# Fitting an antibody to a Wallemia fascin domain

The site on this target, a fascin domain-containing protein from Wallemia, poses a mixed chemical problem. Aromatic and aliphatic side chains share the surface with acids, bases and polar loops, so a binder must cover greasy patches while accommodating charges of both signs.

Target sequence: MASAKIVLPNYHKLVLYTDEDKQITSEEGVLLPSSFGSYTTFEILNTHDGKFKLRTNELEAGYVSCNERGLYLGSSFVDADQFEVHLNTTNDTFTLLSTSRNVKSTGRPVYVSLNPPIKI

Starting antibody Fv: VH: QVQLVQSGAEVKKPGASVKVSCKASGYTFAEYPINWVRQAPGQGLEWMGEIVSEDVPPYYDEKFQGRVTMTRDTSISTAYMELSRLRSDDTAVYYCARDNDPHGPTFAYWGQGTTVTVSS VL: DIQMTQSPSFLSASVGDRVTITCRASQSISKFLAWYQQKPEKAPKRLIYKASTLESGVPSRFSGSGSGTEFTLTISSLQPEDFATYYCQQYKQLPLTFGQGTKLEIK

Folding the sequences together gives this model.
Amino acid sequence: MASAKIVLPNYHKLVLYTDEDKQITSEEGVLLPSSFGSYTTFEILNTHDGKFKLRTNELEAGYVSCNERGLYLGSSFVDADQFEVHLNTTNDTFTLLSTSRNVKSTGRPVYVSLNPPIKI
Amino acid sequence: QVQLVQSGAEVKKPGASVKVSCKASGYTFAEYPINWVRQAPGQGLEWMGEIVSEDVPPYYDEKFQGRVTMTRDTSISTAYMELSRLRSDDTAVYYCARDNDPHGPTFAYWGQGTTVTVSS
Amino acid sequence: DIQMTQSPSFLSASVGDRVTITCRASQSISKFLAWYQQKPEKAPKRLIYKASTLESGVPSRFSGSGSGTEFTLTISSLQPEDFATYYCQQYKQLPLTFGQGTKLEIK
Repeated sequence: MASAKIVLPNYHKLVLYTDEDKQITSEEGVLLPSSFGSYTTFEILNTHDGKFKLRTNELEAGYVSCNERGLYLGSSFVDADQFEVHLNTTNDTFTLLSTSRNVKSTGRPVYVSLNPPIKI
Repeated sequence: QVQLVQSGAEVKKPGASVKVSCKASGYTFAEYPINWVRQAPGQGLEWMGEIVSEDVPPYYDEKFQGRVTMTRDTSISTAYMELSRLRSDDTAVYYCARDNDPHGPTFAYWGQGTTVTVSS
Repeated sequence: DIQMTQSPSFLSASVGDRVTITCRASQSISKFLAWYQQKPEKAPKRLIYKASTLESGVPSRFSGSGSGTEFTLTISSLQPEDFATYYCQQYKQLPLTFGQGTKLEIK
């Protein structure tokens, strides 16, 4: 598996998927797999060094962070996690990686969907 | 306790530039985006753009792209909007605004407005 | 861009009346709509967000409803201080857009 850093267009919207191809929704500030129809998108807020933060204002508003239980929405831009995208060239998918924490996520993998997929 | 205090009225000639300031108090400035909205005499509200942080490039409405520059200086809790190549139809009251929610893109708090008059 | 259209543009009513202002979006905005009240020479004041959530301190005679493309602001019993112009605003996506406004006058 090859991986490479990708710089995404600022303010571009992402759809996030689990490894079971479920889109992401939010409830009570928690980001969850959606079973049917209800999902949210996220805006890219590029910061520096090819890293970015994610914001949503659709189902619920917030900045995306990660803890040991998975992804959640917080209220502080300053405290929000930074992310980068890791391209999986085997299946042309992207994996969202938190770069602002030393804490390993214990939740399900989250894929990033861009239309069209980017190949390195 | 949240206050947004704007700079005073300006009279400008066509072709000039104007820079409006918005000084914030009563909250942690760095945690909240600042939006700019204008209102021409007898007209409705017109969103101009959003600046999230010093590190993220602002989003400008297409109508103002190329003429507007939004900046912020966290050290003095102040946001700025500069509009260049002024025309008579830029005569308006200019507002800065922010939400109650640091990630919300609606406007719970507004500055008092800055009247900019562009006349020959 | 999402266009917001308010109706009516002008409304005249008596104290005690029930008034309804509508706002239509050119595409679905789910429930991401706010309502503002603006009095002459003043900055707008947010009344409602998420289509139906009333701001703290706003009188309960104000209510909002709707989702998708059609939204309403209702004042159940009009008071003299409700004379103002009212705006809807979508916040589903950038650029943020306002309706053109509804001027409410008291007879």

Binder residues carry H: for the heavy chain or L: for the light chain, and target residues have no prefix. Numbering is sequential along each chain. All structures and binding outcomes here come from computation, not measurement. Each trial alters the baseline, meaning the best design so far.

## Trial 1: H:Tyr59 to Trp

Problem: H:Tyr59, in CDR-H2, rests against the target's Tyr11. Is the antibody a worse binder than the baseline after a swap to Trp?

Solution: Yes, it is predicted to bind worse. The variant has no reliable modelled pose, so it is only an inference that the larger ring fits poorly.

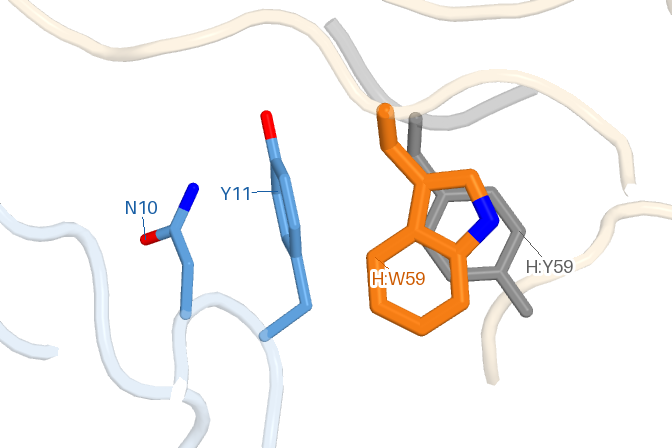
H:Tyr59 to Trp near Asn10 and Tyr11, with the old side chain gray, the new one orange and target residues blue. In every panel, a dashed line is a polar contact in that particular model; the description keeps to bonds found in a majority of the models.

## Trial 2: H:Tyr59 to Asn

Problem: Asn replaces the same ring beside Tyr11 with a small amide. Is this variant worse at binding than the baseline?

Solution: Yes, the prediction is worse, and the pose is again uncertain. With larger and smaller replacements both losing, tyrosine may have the shape that suits Tyr11.

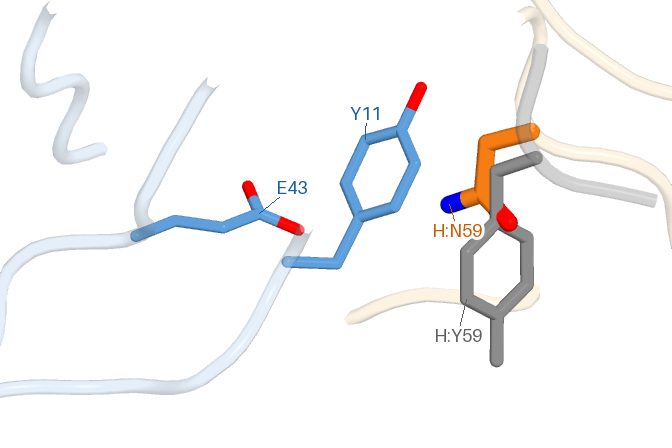
H:Tyr59 to Asn, shown with Tyr11 and Glu43.

## Trial 3: H:Glu31 to Tyr

Problem: H:Glu31, in CDR-H1, lies near another negative charge, Asp79. True or false: a swap to neutral Tyr would boost affinity.

Solution: False; predicted affinity goes down. No dependable structure shows why, but the bulky ring may cost more than easing the repulsion gains.

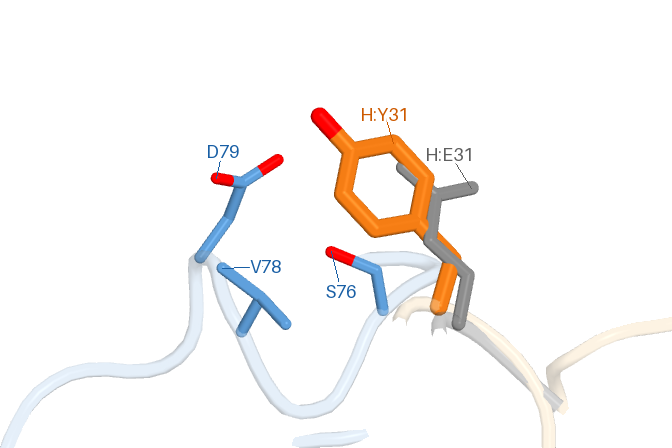
H:Glu31 to Tyr, shown with Ser76, Val78 and Asp79.

## Trial 4: H:Pro102 to Phe and H:His103 to Phe

Problem: In CDR-H3, H:Pro102 touches Ser75 and hydrogen-bonds through its backbone to Tyr63. H:His103 lies against Ala61, Gly62, Tyr63 and Ser75, hydrogen-bonding to the backbone of the first two. Does Phe at both positions make a weaker binder?

Solution: Yes, weaker by prediction, with no trustworthy pose. Lost loop rigidity, lost hydrogen bonds or crowding could be responsible, and neither swap can be singled out.

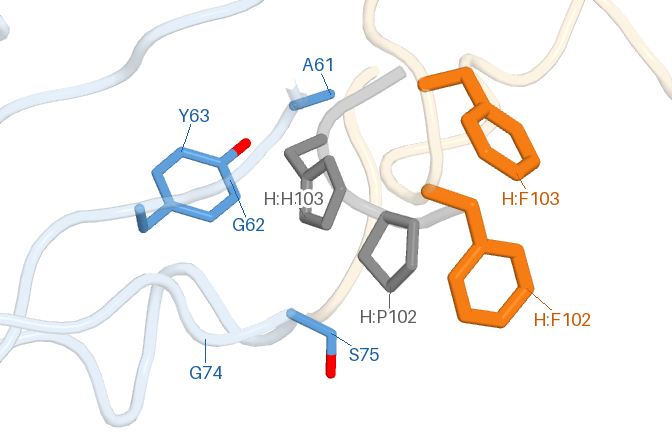
H:Pro102 to Phe and H:His103 to Phe, laid onto the earlier design's pose beside Ala61, Gly62, Tyr63 and Ser75.

## Trial 5: H:Val52 to Lys

Problem: H:Val52, in CDR-H2, sits against Phe77. Does the antibody bind worse than the baseline with Lys here?

Solution: Yes, computed binding is worse. The new contacts are uncertain, but a long, charged side chain probably suits this hydrophobic spot poorly.

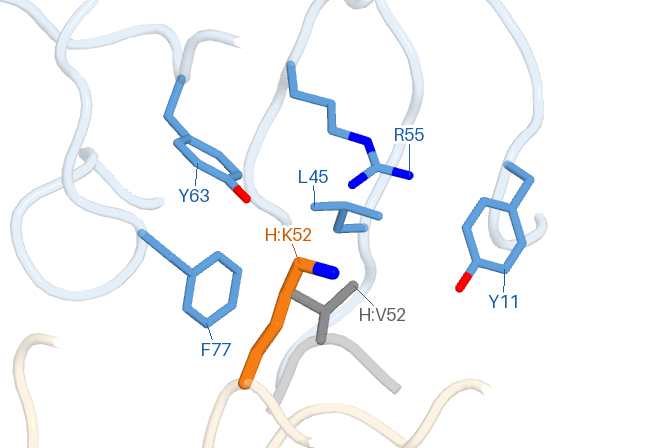
H:Val52 to Lys among Tyr11, Leu45, Arg55, Tyr63 and Phe77.

## Trial 6: H:Ser53 to Leu and H:Asp55 to Gly

Problem: In CDR-H2, H:Ser53 contacts Phe77, while H:Asp55 grazes Asn46 and Thr47. Is a variant with Leu and Gly, respectively, worse at binding than the baseline?

Solution: Yes, it is predicted to be worse, and it cannot be placed with confidence. Leu may crowd Phe77, or Gly may loosen the loop.

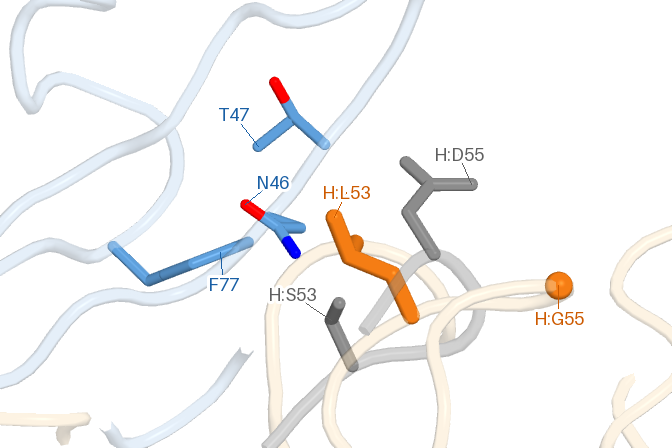
H:Ser53 to Leu and H:Asp55 to Gly, shown with Asn46, Thr47 and Phe77.

## Trial 7: L:Leu94 to Phe

Problem: L:Leu94, in CDR-L3, leans on Tyr11. True or false: a swap to Phe would raise affinity.

Solution: False; modelled affinity falls, and the starting design remains the baseline. No clear pose emerges, though a rigid ring may fit less easily than branched leucine.

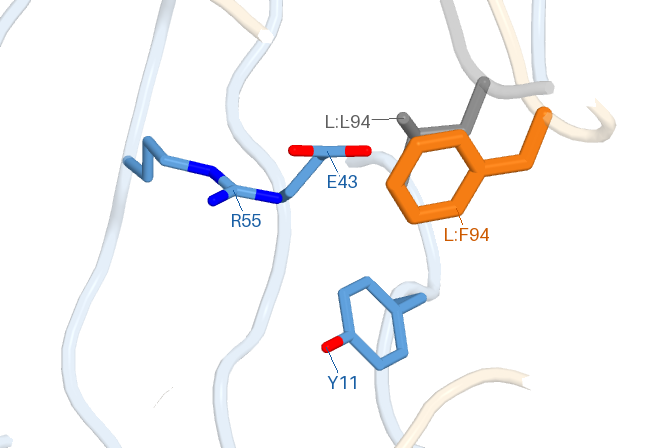
L:Leu94 to Phe, shown with Tyr11, Glu43 and Arg55.

## Trial 8: H:Pro105 to Arg

Problem: H:Pro105, in CDR-H3, rests on Asn57. Does a swap to Arg make the antibody a weaker binder?

Solution: No, a far stronger one by prediction, and it becomes the baseline. H:Arg105 keeps the Asn57 contact and adds a salt bridge to Glu43. That pairing apparently outweighs repulsion from the target's nearby Arg55.

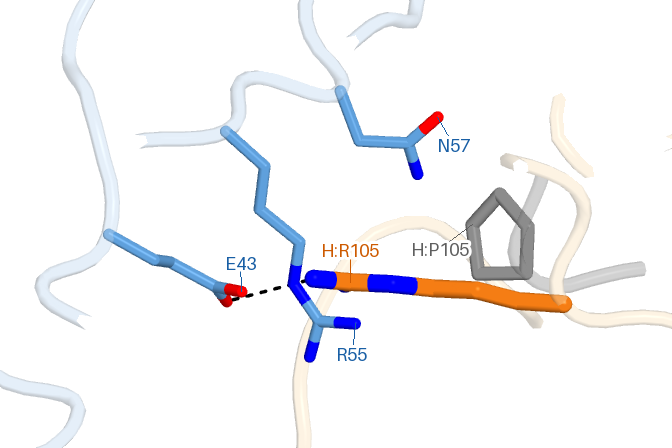
H:Pro105 to Arg, shown with Glu43, Arg55 and Asn57.

## Trial 9: H:Arg105 to Leu

Problem: H:Arg105 pairs with Glu43 and touches Asn57, but sits near positive Arg55. Is the antibody a worse binder after a swap to uncharged Leu?

Solution: Yes, it is predicted to bind far worse, so Arg stays. Leu loses the salt bridge and only brushes Arg55 and Asn57. This suggests that the earlier gain comes from arginine's charge and reach, beyond simply removing proline.

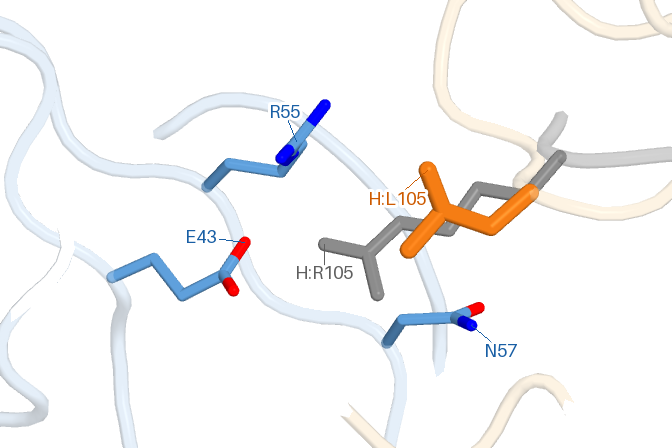
H:Arg105 to Leu, shown with Glu43, Arg55 and Asn57.

## Trial 10: H:Glu31 to Asp and L:Gln93 to Asp

Problem: In this baseline, H:Glu31 skims Ser76, Phe77 and Val78, while L:Gln93, in CDR-L3, just reaches Lys13. Is the double Asp variant worse at binding?

Solution: No, the prediction is better, and both swaps enter the baseline. H:Asp31 lightly touches Ser76 and Val78. L:Asp93 forms a salt bridge with Lys13, despite lying near Glu43 and Glu58. The bridge is a plausible cause, but this trial cannot separate the swaps.

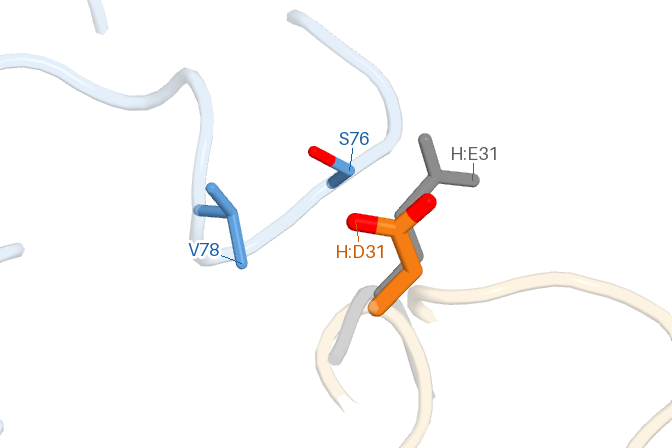
H:Glu31 to Asp, shown with Ser76 and Val78.

## Trial 11: H:Glu54 to Pro

Problem: H:Glu54, in CDR-H2, makes no lasting contact with the target. True or false: Pro here would boost affinity.

Solution: False; expected affinity drops, so Glu stays. Pro also lacks a steady partner, so contacts do not explain the result. Its constrained backbone may distort the loop.

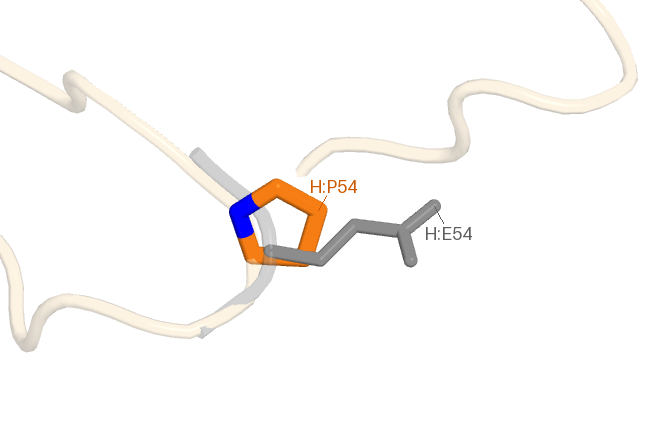
H:Glu54 to Pro, with no target residue close enough to draw.

## Trial 12: H:Pro57 to Asp

Problem: H:Pro57, in CDR-H2, hydrogen-bonds through its backbone to Tyr11. Does a swap to Asp weaken binding?

Solution: No, predicted binding is stronger, and the swap joins the baseline. H:Asp57 keeps that bond and adds one to His48, while H:Asp55 gains a backbone-to-backbone hydrogen bond with His48. Elsewhere, H:Arg105 loses its packing against Asn57, and L:Asp93 is no longer close to Glu58. The gain probably reflects better anchoring at His48.

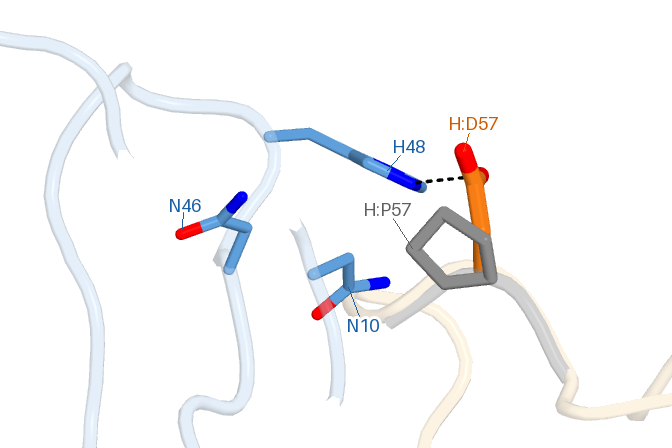
H:Pro57 to Asp, shown with Asn10, Asn46 and His48.

## Trial 13: H:Asp31 to Glu and H:Arg105 to Pro

Problem: H:Asp31 grazes Ser76 and Val78, and H:Arg105 pairs with Glu43 near Arg55. Is the antibody a worse binder after restoring the original Glu and Pro?

Solution: Yes, modelled binding is worse, and the baseline holds. H:Glu31 presses on Ser76 but approaches Asp79, and H:Pro105 touches Asn57 with no salt bridge. H:Val52 gains contact with Leu45, while H:Pro102 loses contact with Ser76. Trials 8 and 9 point to the missing bridge, though H:Glu31 may contribute.

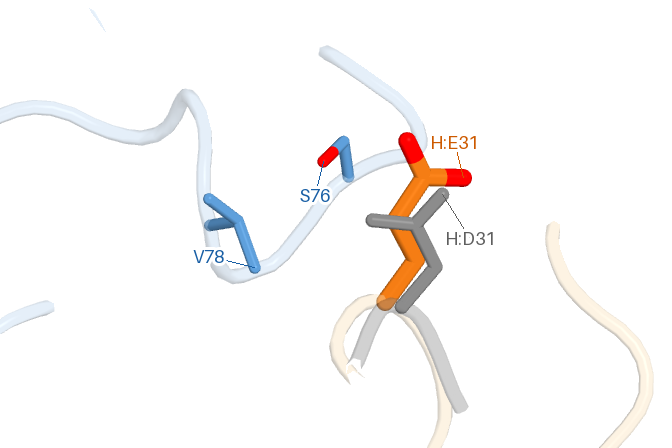
H:Asp31 to Glu, shown with Ser76 and Val78.

## Trial 14: H:His103 to Asp

Problem: H:His103 lies against Ala61, Gly62, Tyr63 and Ser75. Is the Asp variant worse at binding than the baseline?

Solution: No, it is predicted to be about equivalent, and His stays. Asp keeps those contacts and adds a backbone-to-backbone hydrogen bond with Ser75, while L:Asp93 again sits near Glu58. These effects may cancel, or the position may simply tolerate either polar residue.

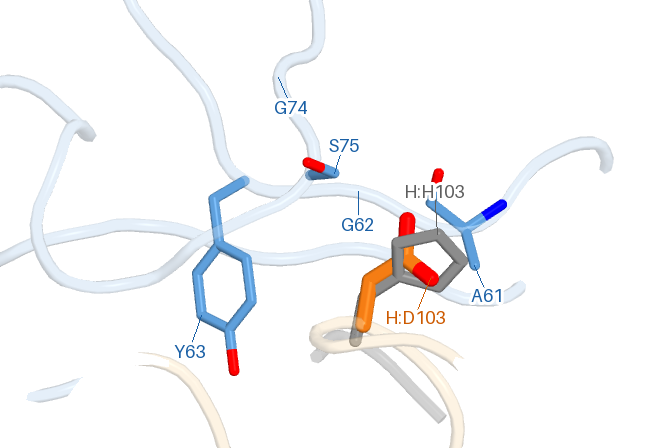
H:His103 to Asp beside Ala61, Gly62, Tyr63 and Ser75.

## What this target wants

The best design carries H:Glu31 to Asp, H:Pro57 to Asp, H:Pro105 to Arg and L:Gln93 to Asp. It is predicted to bind far better than the start, with a confidently modelled interface.

Final design: VH: QVQLVQSGAEVKKPGASVKVSCKASGYTFADYPINWVRQAPGQGLEWMGEIVSEDVDPYYDEKFQGRVTMTRDTSISTAYMELSRLRSDDTAVYYCARDNDPHGRTFAYWGQGTTVTVSS VL: DIQMTQSPSFLSASVGDRVTITCRASQSISKFLAWYQQKPEKAPKRLIYKASTLESGVPSRFSGSGSGTEFTLTISSLQPEDFATYYCQQYKDLPLTFGQGTKLEIK

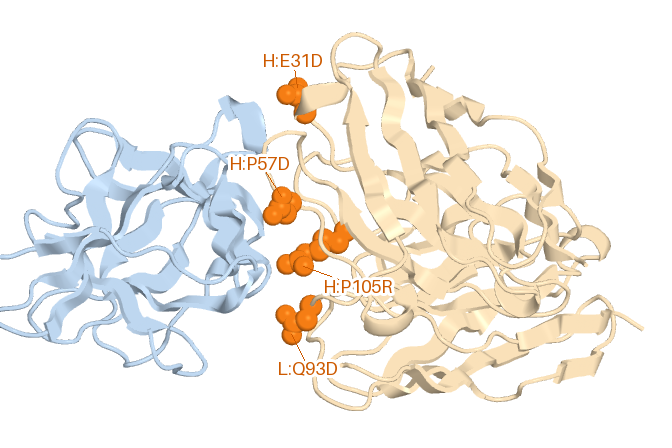
The final complex, with the target pale blue, the binder pale orange and side chains that differ from the start as orange spheres.

The predictions favor matched charges, most clearly a long, positive side chain, H:Arg105, reaching Glu43. H:Glu50 pairs with Arg55, L:Lys92 with Glu58 and L:Asp93 with Lys13, although none of these is tested alone. A short hydrogen-bonding residue, H:Asp57, suits His48.

They also favor keeping the original packing: aromatic H:Tyr59 and aliphatic L:Leu94 on Tyr11, and compact H:Val52, H:Ser53 and the untested H:Val56 on Phe77. Against Tyr63 and Ser75, H:His103 and H:Asp103 serve about equally.

They disfavor resizing the partners of Tyr11, placing Lys beside Phe77, swapping H:Glu31 to Tyr, and putting Phe at both H:Pro102 and H:His103. Proline in place of H:Glu54 is also best avoided, even though that position has no steady contact with the target.